The target was an alpha/beta fold hydrolase from Gammaproteobacteria, or possibly one domain of it. Its binding site consisted mostly of loops, with a little helix and strand at the edges, and offered a mix of polar, charged and hydrophobic side chains.

The target sequence: MYLYLHGLGSGGQSSTVTGLKQAGLEVTSVDYQPEFYSQSIQALTDLIMQQPITGVLGTSMGGYYALKLSELTGLRAVAVNVCFEPAKHLQKYLHQPAMNYVTQQPIRIDQAMLDDFAPINPALTPLPTIVIGEQDDLIPAAYQKQFCQNSQWPFITTDWGHRVSNKAKFAEIIRSTRSQG

The starting design, a 72-residue minibinder: MIPFEEMSRVDQRIRGNQSLGALYDMIVAGEKPSPEITENKREVWEAAEAEGVLGELDFDPDELEAIREALQ

A model of the two together, with the target as the first chain:
Amino acid sequence: MYLYLHGLGSGGQSSTVTGLKQAGLEVTSVDYQPEFYSQSIQALTDLIMQQPITGVLGTSMGGYYALKLSELTGLRAVAVNVCFEPAKHLQKYLHQPAMNYVTQQPIRIDQAMLDDFAPINPALTPLPTIVIGEQDDLIPAAYQKQFCQNSQWPFITTDWGHRVSNKAKFAEIIRSTRSQG
Amino acid sequence: MIPFEEMSRVDQRIRGNQSLGALYDMIVAGEKPSPEITENKREVWEAAEAEGVLGELDFDPDELEAIREALQ
């Protein structure tokens, strides 16, 4: 069973999860607060230890968490439109709140929360599957490509924006990583 | 808070995708948002429509139609 990790301002009830289930994947998800690194990584690690999770999936900041969980658990990660450096990406929210678009409540972020994010380990094993949307307005594709190149990670490109627009193709990519071990 | 029409085009697409994406997630899950949340999403939809941005968002036509119907 796969664990899906949502991004900042979203929730565990995602149309991405629904689309993956419709494509025949066993996927579970959970609400968590991506802005709180230490709390979230502990809760998600505990969840993985308590359920038959065999891989982790994530989009945006959920992609960051999928990569961190892969490091901590050894599970293979598939990550899309990854926010590789949350402390850098979220600096704009020191001056204005982010938004949870499910609840319409503000998300307040301070410097201590930014300082808590651990860097991505470029020596990650097993090697993650990275998917980059060429039309991503929120996290530019060029930035994502450069991070992967600096980490010596291969990546798959798609014509998607920040939102995953082809759930069947996403499911196909996920299945191909399972067959590779 | 910057009014939608005063945002850059990139920021308009980001706001539209985030706000209407959350609504679409609720629709697919079979959830009914509160009237307050629905009105907030309607305001975003109407602003995006007025700016001509809806067709630039990360939704296919069926997804946009589902959102439109949920906001009627």

Every structure and outcome here was computed, so each statement about binding is a prediction from a modeled interface, not a measurement.

The binder's first helix ran past the target's Asp137 and Leu138, across Tyr101 and Val102, and on to the stretch from Gln13 to Thr18. Its second helix met the target around Gln104, while a loop and the third helix lay near Arg163. This design was the first incumbent, the best so far, from which each mutant was made and against which it was judged.

Carrying glutamate in place of Asp25, the complex was predicted to be less stable than the incumbent's. From the binder's first helix, the aspartate had touched the target's Ser14 and hydrogen-bonded to both the backbone and side chain of Ser15. Glutamate kept all that and added a salt bridge to the target's Arg163, so the contacts did not explain the decline. Perhaps the longer side chain fitted the serines less comfortably.

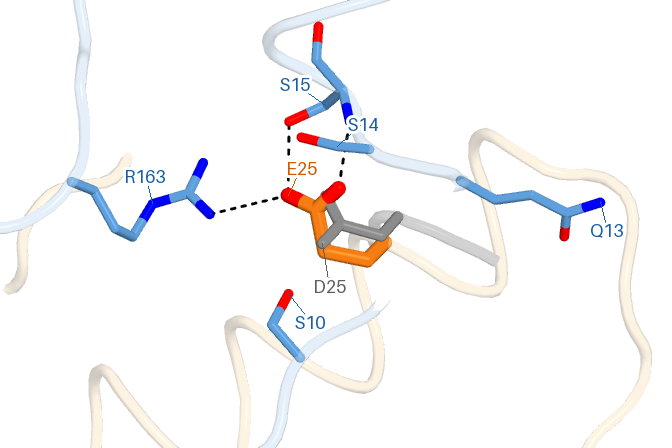
Glutamate in place of Asp25 near the target's Ser14, Ser15 and Arg163, with the old side chain gray, the new one orange and target residues blue. Here and below, any dashes link polar atoms that lie close in one sampled model; the description keeps to bonds found in a majority of the models.

In a word, the prediction for glutamate in place of Arg13 was "worse," and by a wide margin. The arginine, also on the first helix, had formed a salt bridge with the target's Asp137. The mutant could not be placed reliably on the target, plausibly because reversing the charge turned attraction into repulsion.

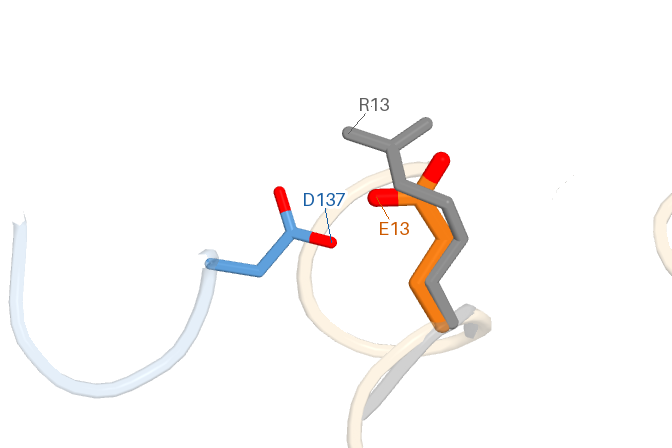
Glutamate in place of Arg13, laid onto the earlier pose beside the target's Asp137.

With glutamate in place of Lys41, the binder was expected to hold the target far less strongly. The lysine had reached from the second helix to hydrogen-bond with the target's Gln104 and the backbone of Tyr101. No trustworthy pose emerged for the mutant. Lysine donates hydrogen bonds and glutamate ordinarily only accepts them, which suggested that this spot needed a donor.

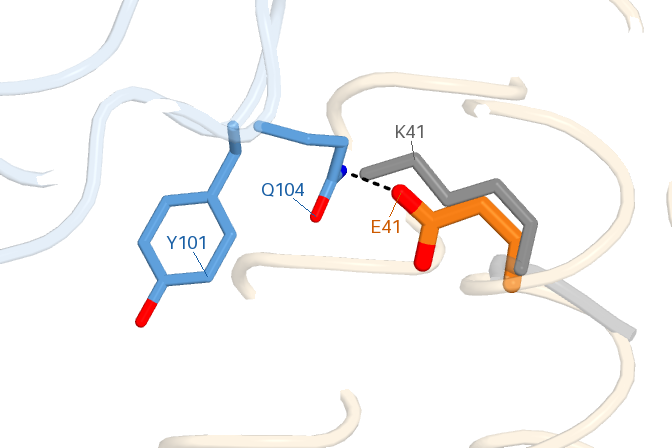
Glutamate in place of Lys41, with the target's Tyr101 and Gln104.

With glutamine in place of Arg13 and arginine in place of Asp25, the modeled complex looked much less stable. The binder settled in a different pose. Its new glutamine lay against the target's Ser15 and hydrogen-bonded to Thr18, with no bridge to Asp137, while its new arginine sat near the like-charged Arg163 of the target. Either mutation could have dislodged it.

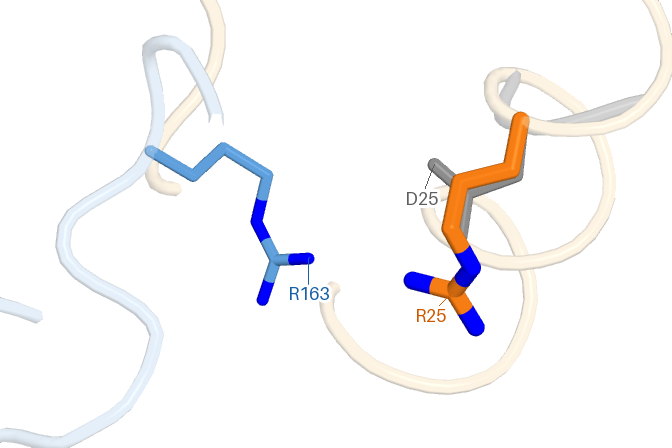
Arginine in place of Asp25 near the target's Arg163, with the old binder laid onto the new pose.

The computed verdict on leucine in place of Val10 was "much worse." The valine had rested against the target's Asp137, one helical turn from the binder's Arg13, and the mutant had no dependable pose. Leucine is only a little larger, but its different shape may have crowded the neighboring salt bridge.

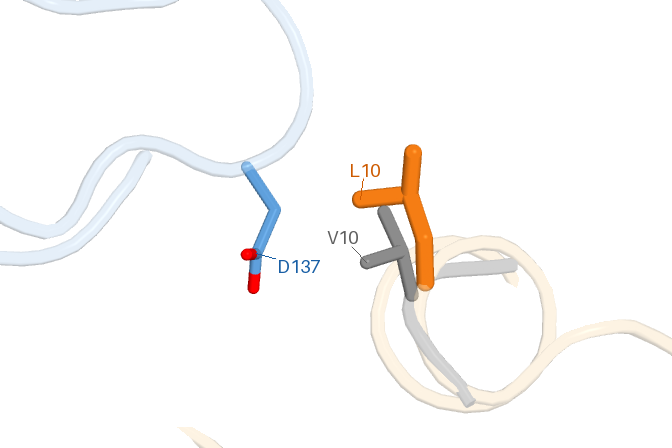
Leucine in place of Val10, laid onto the earlier pose beside the target's Asp137.

Given tryptophan in place of Gln18 and phenylalanine in place of Glu31, the binder was predicted to bind far more weakly. The glutamine had leaned on the target's Tyr101 and hydrogen-bonded to it, whereas the glutamate, in a loop, only grazed the target's Gln13. The mutant's position was too uncertain to interpret. Tryptophan's bulk was a possible cause, but the two mutations could not be separated.

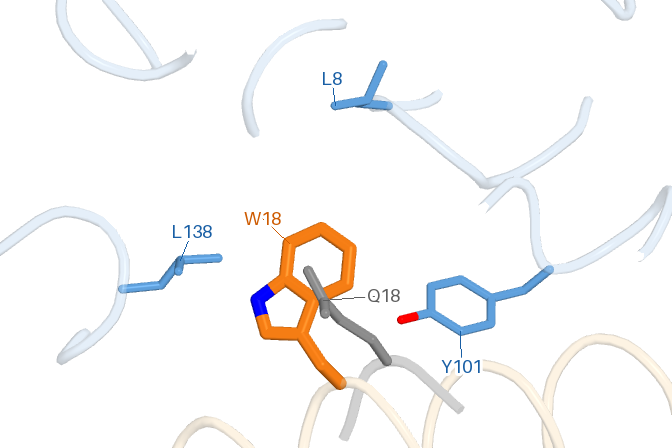
Tryptophan in place of Gln18, with the target's Leu8, Tyr101 and Leu138.

Bearing lysine in place of Arg13 and leucine in place of Asp25, the complex appeared far less stable in the model. No convincing pose was found. Lysine preserved the charge that had paired with the target's Asp137, though with less reach, while leucine's side chain could not hydrogen-bond to the target's Ser15.

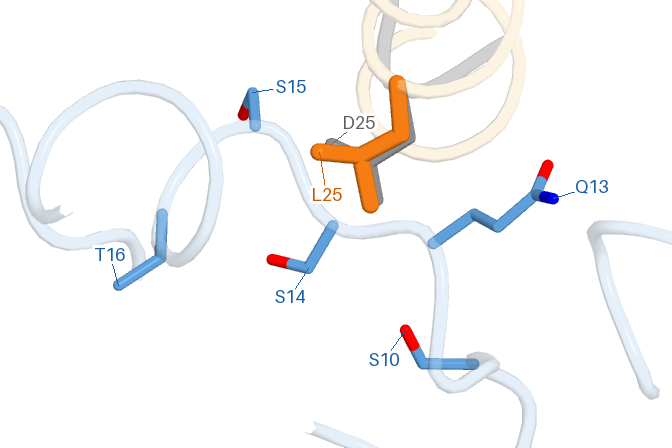
Leucine in place of Asp25, laid onto the earlier pose near the target's Gln13, Ser14 and Ser15.

For tyrosine in place of Asn40, the one-word prediction was "better." The asparagine, on the second helix, had both touched and hydrogen-bonded to the target's Gln104. Tyrosine gave up the bond but kept the contact, and its broad ring probably covered the glutamine more effectively. This mutant became the incumbent.

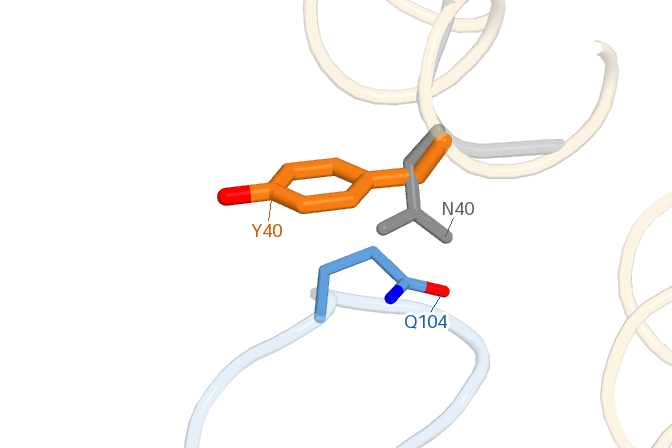
Tyrosine in place of Asn40, beside the target's Gln104.

With leucine in place of Asp25 as its only new mutation, the binder was expected to bind much less strongly. Again there was no reliable pose, so this leucine could do great harm without the earlier lysine. Together with the glutamate result, that suggested the target's Ser14 and Ser15 suited a short hydrogen-bond acceptor.

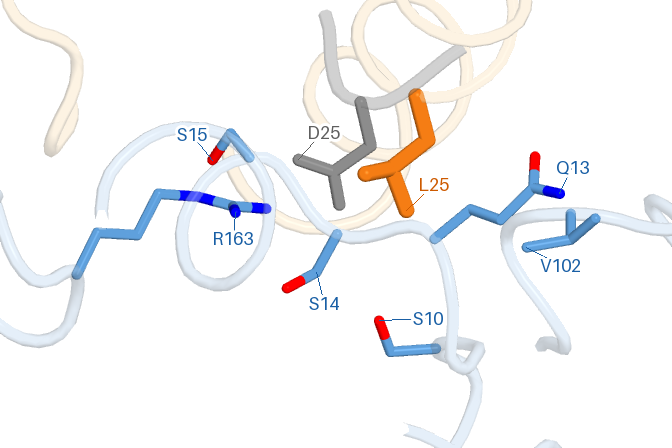
Leucine in place of Asp25, with target residues including Ser14, Ser15 and Arg163.

Carrying lysine in place of Ala29, the complex was computed to be far less stable. The alanine, late in the first helix, had sat against the target's Gln13. Lysine kept that contact and even added a hydrogen bond to it, so the contacts alone gave no reason for the drop.

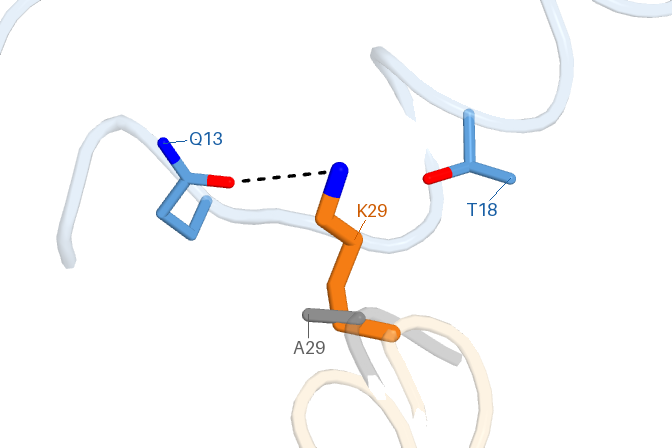
Lysine in place of Ala29, with the target's Gln13 and Thr18.

Leucine in place of Gln18, together with glutamate in place of Asp58, earned a predicted "better." Leucine lost the hydrogen bond to the target's Tyr101 but stayed against it, a reasonable setting for a hydrophobic side chain. In the binder's loop, glutamate kept the aspartate's contacts with the target's Gly161 and Arg163 and its hydrogen bonds to the backbone of His162 and Arg163. A main-chain bond to Arg163, seen in the starting design, also returned.

There were apparent costs, since the glutamate approached the target's like-charged Asp137 and the binder's Ala22 lost touch with Val102. Neither mutation could be credited alone, and both passed into the new incumbent.

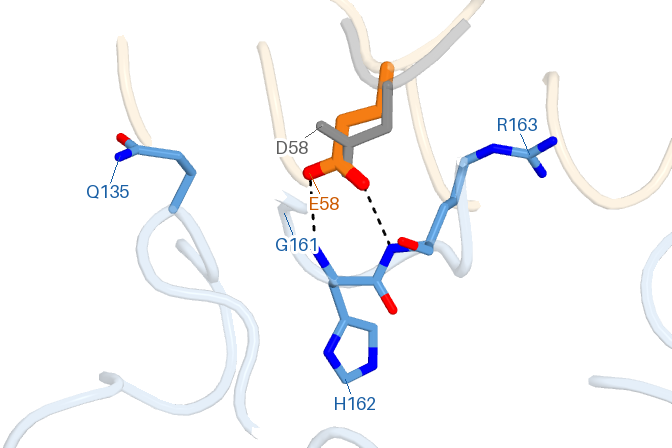
Glutamate in place of Asp58, with the target's Gly161, His162 and Arg163.

With tyrosine in place of Ala29, predicted binding was far weaker. The ring touched the target's Gln13 as alanine had, and the binder's Glu58 no longer sat near Asp137, neither of which looked harmful. Since lysine had also fared badly here, the likeliest reading was that the position had little room for a large side chain.

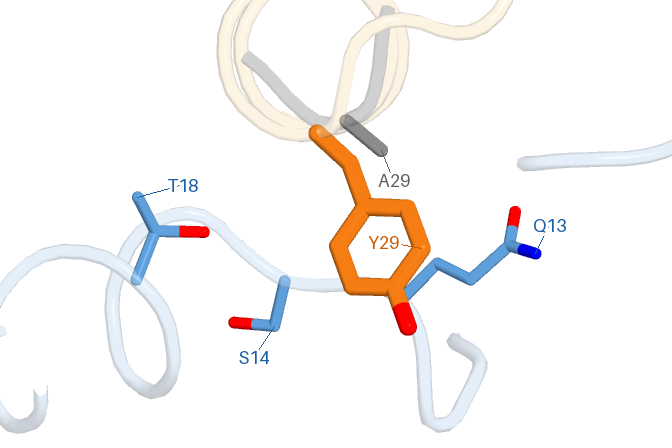
Tyrosine in place of Ala29, with the target's Gln13, Ser14 and Thr18.

With proline in place of Phe59, the modeled complex appeared much less stable. The phenylalanine had lain against the target's Arg163, and the mutant could not be positioned with any certainty. Proline removed the aromatic surface and restricted the backbone, which may also have disturbed the bonds made by Glu58 next door in the binder's loop.

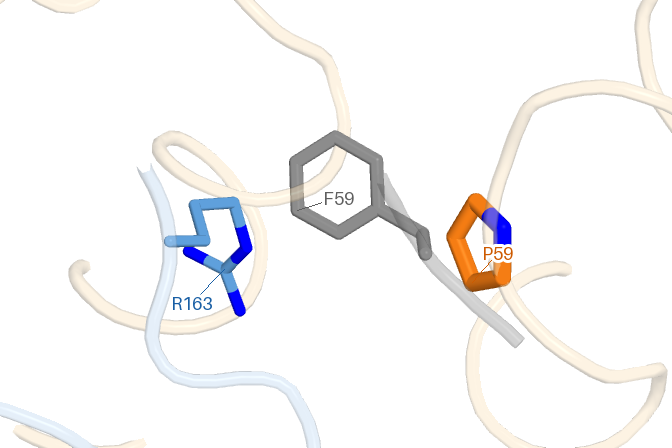
Proline in place of Phe59, laid onto the earlier pose beside the target's Arg163.

The prediction for serine in place of Arg13 plus tyrosine in place of Phe59 came down to "far worse." Tyrosine still met the target's Arg163, but serine made no lasting contact. The binder's Ile14 and Glu58 both drew away from the target's Asp137, although its Ala22 regained Val102. The missing salt bridge was the natural suspect, but tyrosine was not tested alone.

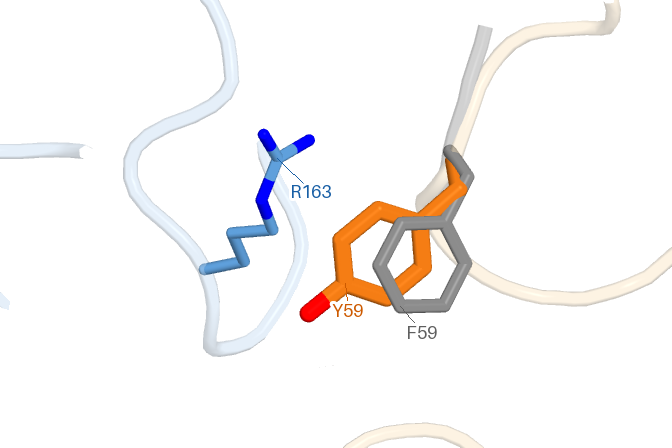
Tyrosine in place of Phe59, beside the target's Arg163.

Given valine in place of Arg13 and arginine in place of Ile14, the binder was expected to bind far less tightly. Valine found no stable partner, and the binder's Val10 lost contact with the target's Asp137. Isoleucine had touched both Asp137 and Leu138, while its replacement kept only Leu138 and came near the target's positively charged Lys92. Moving the arginine along by one residue did not restore the bridge.

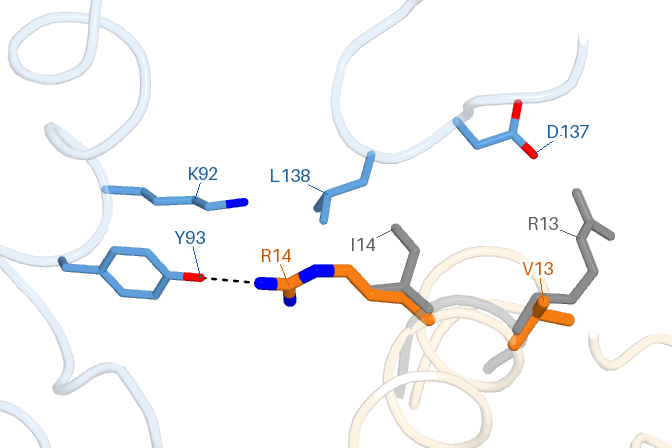
Valine in place of Arg13 and arginine in place of Ile14, with the target's Lys92, Asp137 and Leu138.

Carrying glutamate in place of Arg15, the complex was predicted to be more stable than the incumbent's. Both side chains reached from the first helix to touch the target's Tyr101 and hydrogen-bond with it, as a tyrosine hydroxyl can either donate or accept. Elsewhere, the binder's Glu63 lost its salt bridge to the target's Arg163, so the contacts left the gain unexplained. This mutant took over as the incumbent.

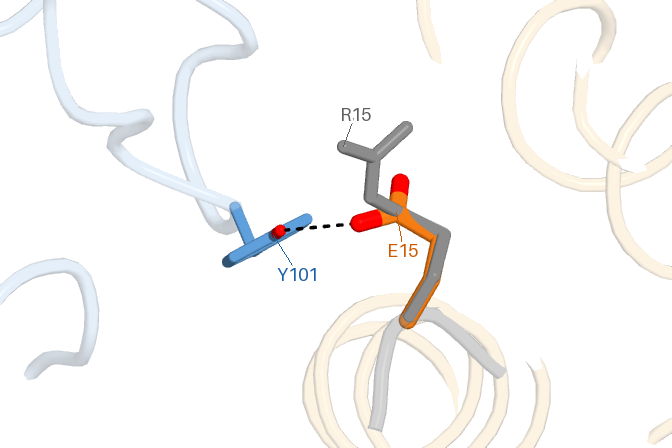
Glutamate in place of Arg15, beside the target's Tyr101.

Summed up briefly, arginine in place of Met26 with isoleucine in place of Phe59 was "much worse" in the prediction. Arginine kept methionine's contact with the target's Val102 and also reached Gln13, forming a hydrogen bond. Isoleucine still touched the target's Arg163, but the binder's Glu58 lost its main-chain bond to that residue. A charge beside hydrophobic Val102, an altered loop, or both may have been responsible.

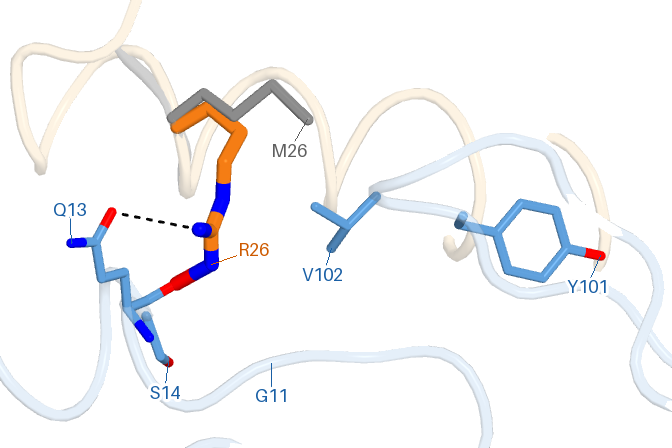
Arginine in place of Met26, with the target's Gln13, Tyr101 and Val102.

With isoleucine in place of both Arg13 and Ser19, the binder was predicted to bind much more weakly. At position 19 it touched the target's Tyr101 just as serine had, but at position 13 it engaged nothing consistently. The binder's Val10 and Glu58 moved away from the target's Asp137, and its Met26 from Val102. Losing the salt bridge again seemed the likelier cause, though the mutations were not separated.

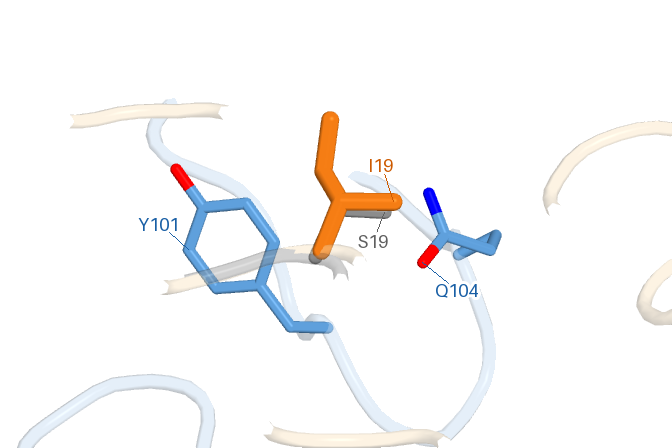
Isoleucine in place of Ser19, with the target's Tyr101 and Gln104.

The best design overall therefore carried glutamate in place of Arg15, leucine in place of Gln18, tyrosine in place of Asn40 and glutamate in place of Asp58. It was predicted to be far better than the start, with a confidently modeled interface.

Its sequence: MIPFEEMSRVDQRIEGNLSLGALYDMIVAGEKPSPEITEYKREVWEAAEAEGVLGELEFDPDELEAIREALQ

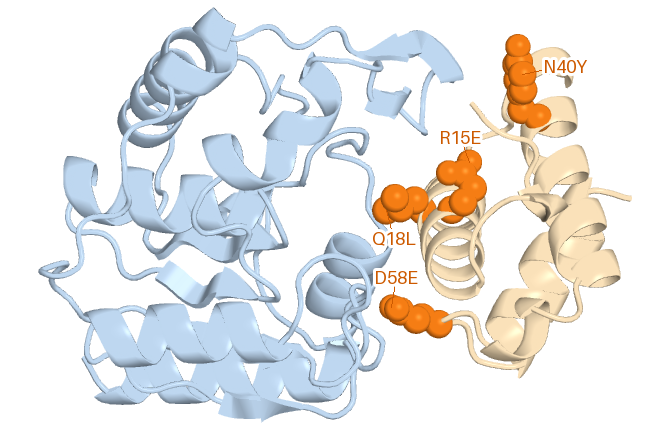
The whole final complex, with the target pale blue, the binder pale orange and side chains that differ from the start as orange spheres.

The predictions favored a binder that kept its polar anchors: Arg13 for the target's Asp137, the short Asp25 for Ser14 and Ser15, and the donor Lys41 for Gln104 and the Tyr101 backbone. Every mutant lacking Arg13 fared far worse, though only glutamate was tried alone there. Compact residues were preferred at the binder's Val10 and Ala29, while its Ile14, Met26 and Phe59 supplied nonpolar contact with the target's Leu138, Val102 and Arg163, respectively.

The modeled gains came from an aromatic ring at binder position 40 against the target's Gln104, glutamate at 15 beside Tyr101, and the joint change to leucine at 18 and glutamate at 58, facing Tyr101 and the Gly161 to Arg163 loop. The predictions argued against reversing the anchors' charges, putting a longer or hydrophobic residue at 25, adding bulk at 10 or 29, and placing proline at 59. An extra hydrogen bond or salt bridge was not enough to make a side chain the favored choice.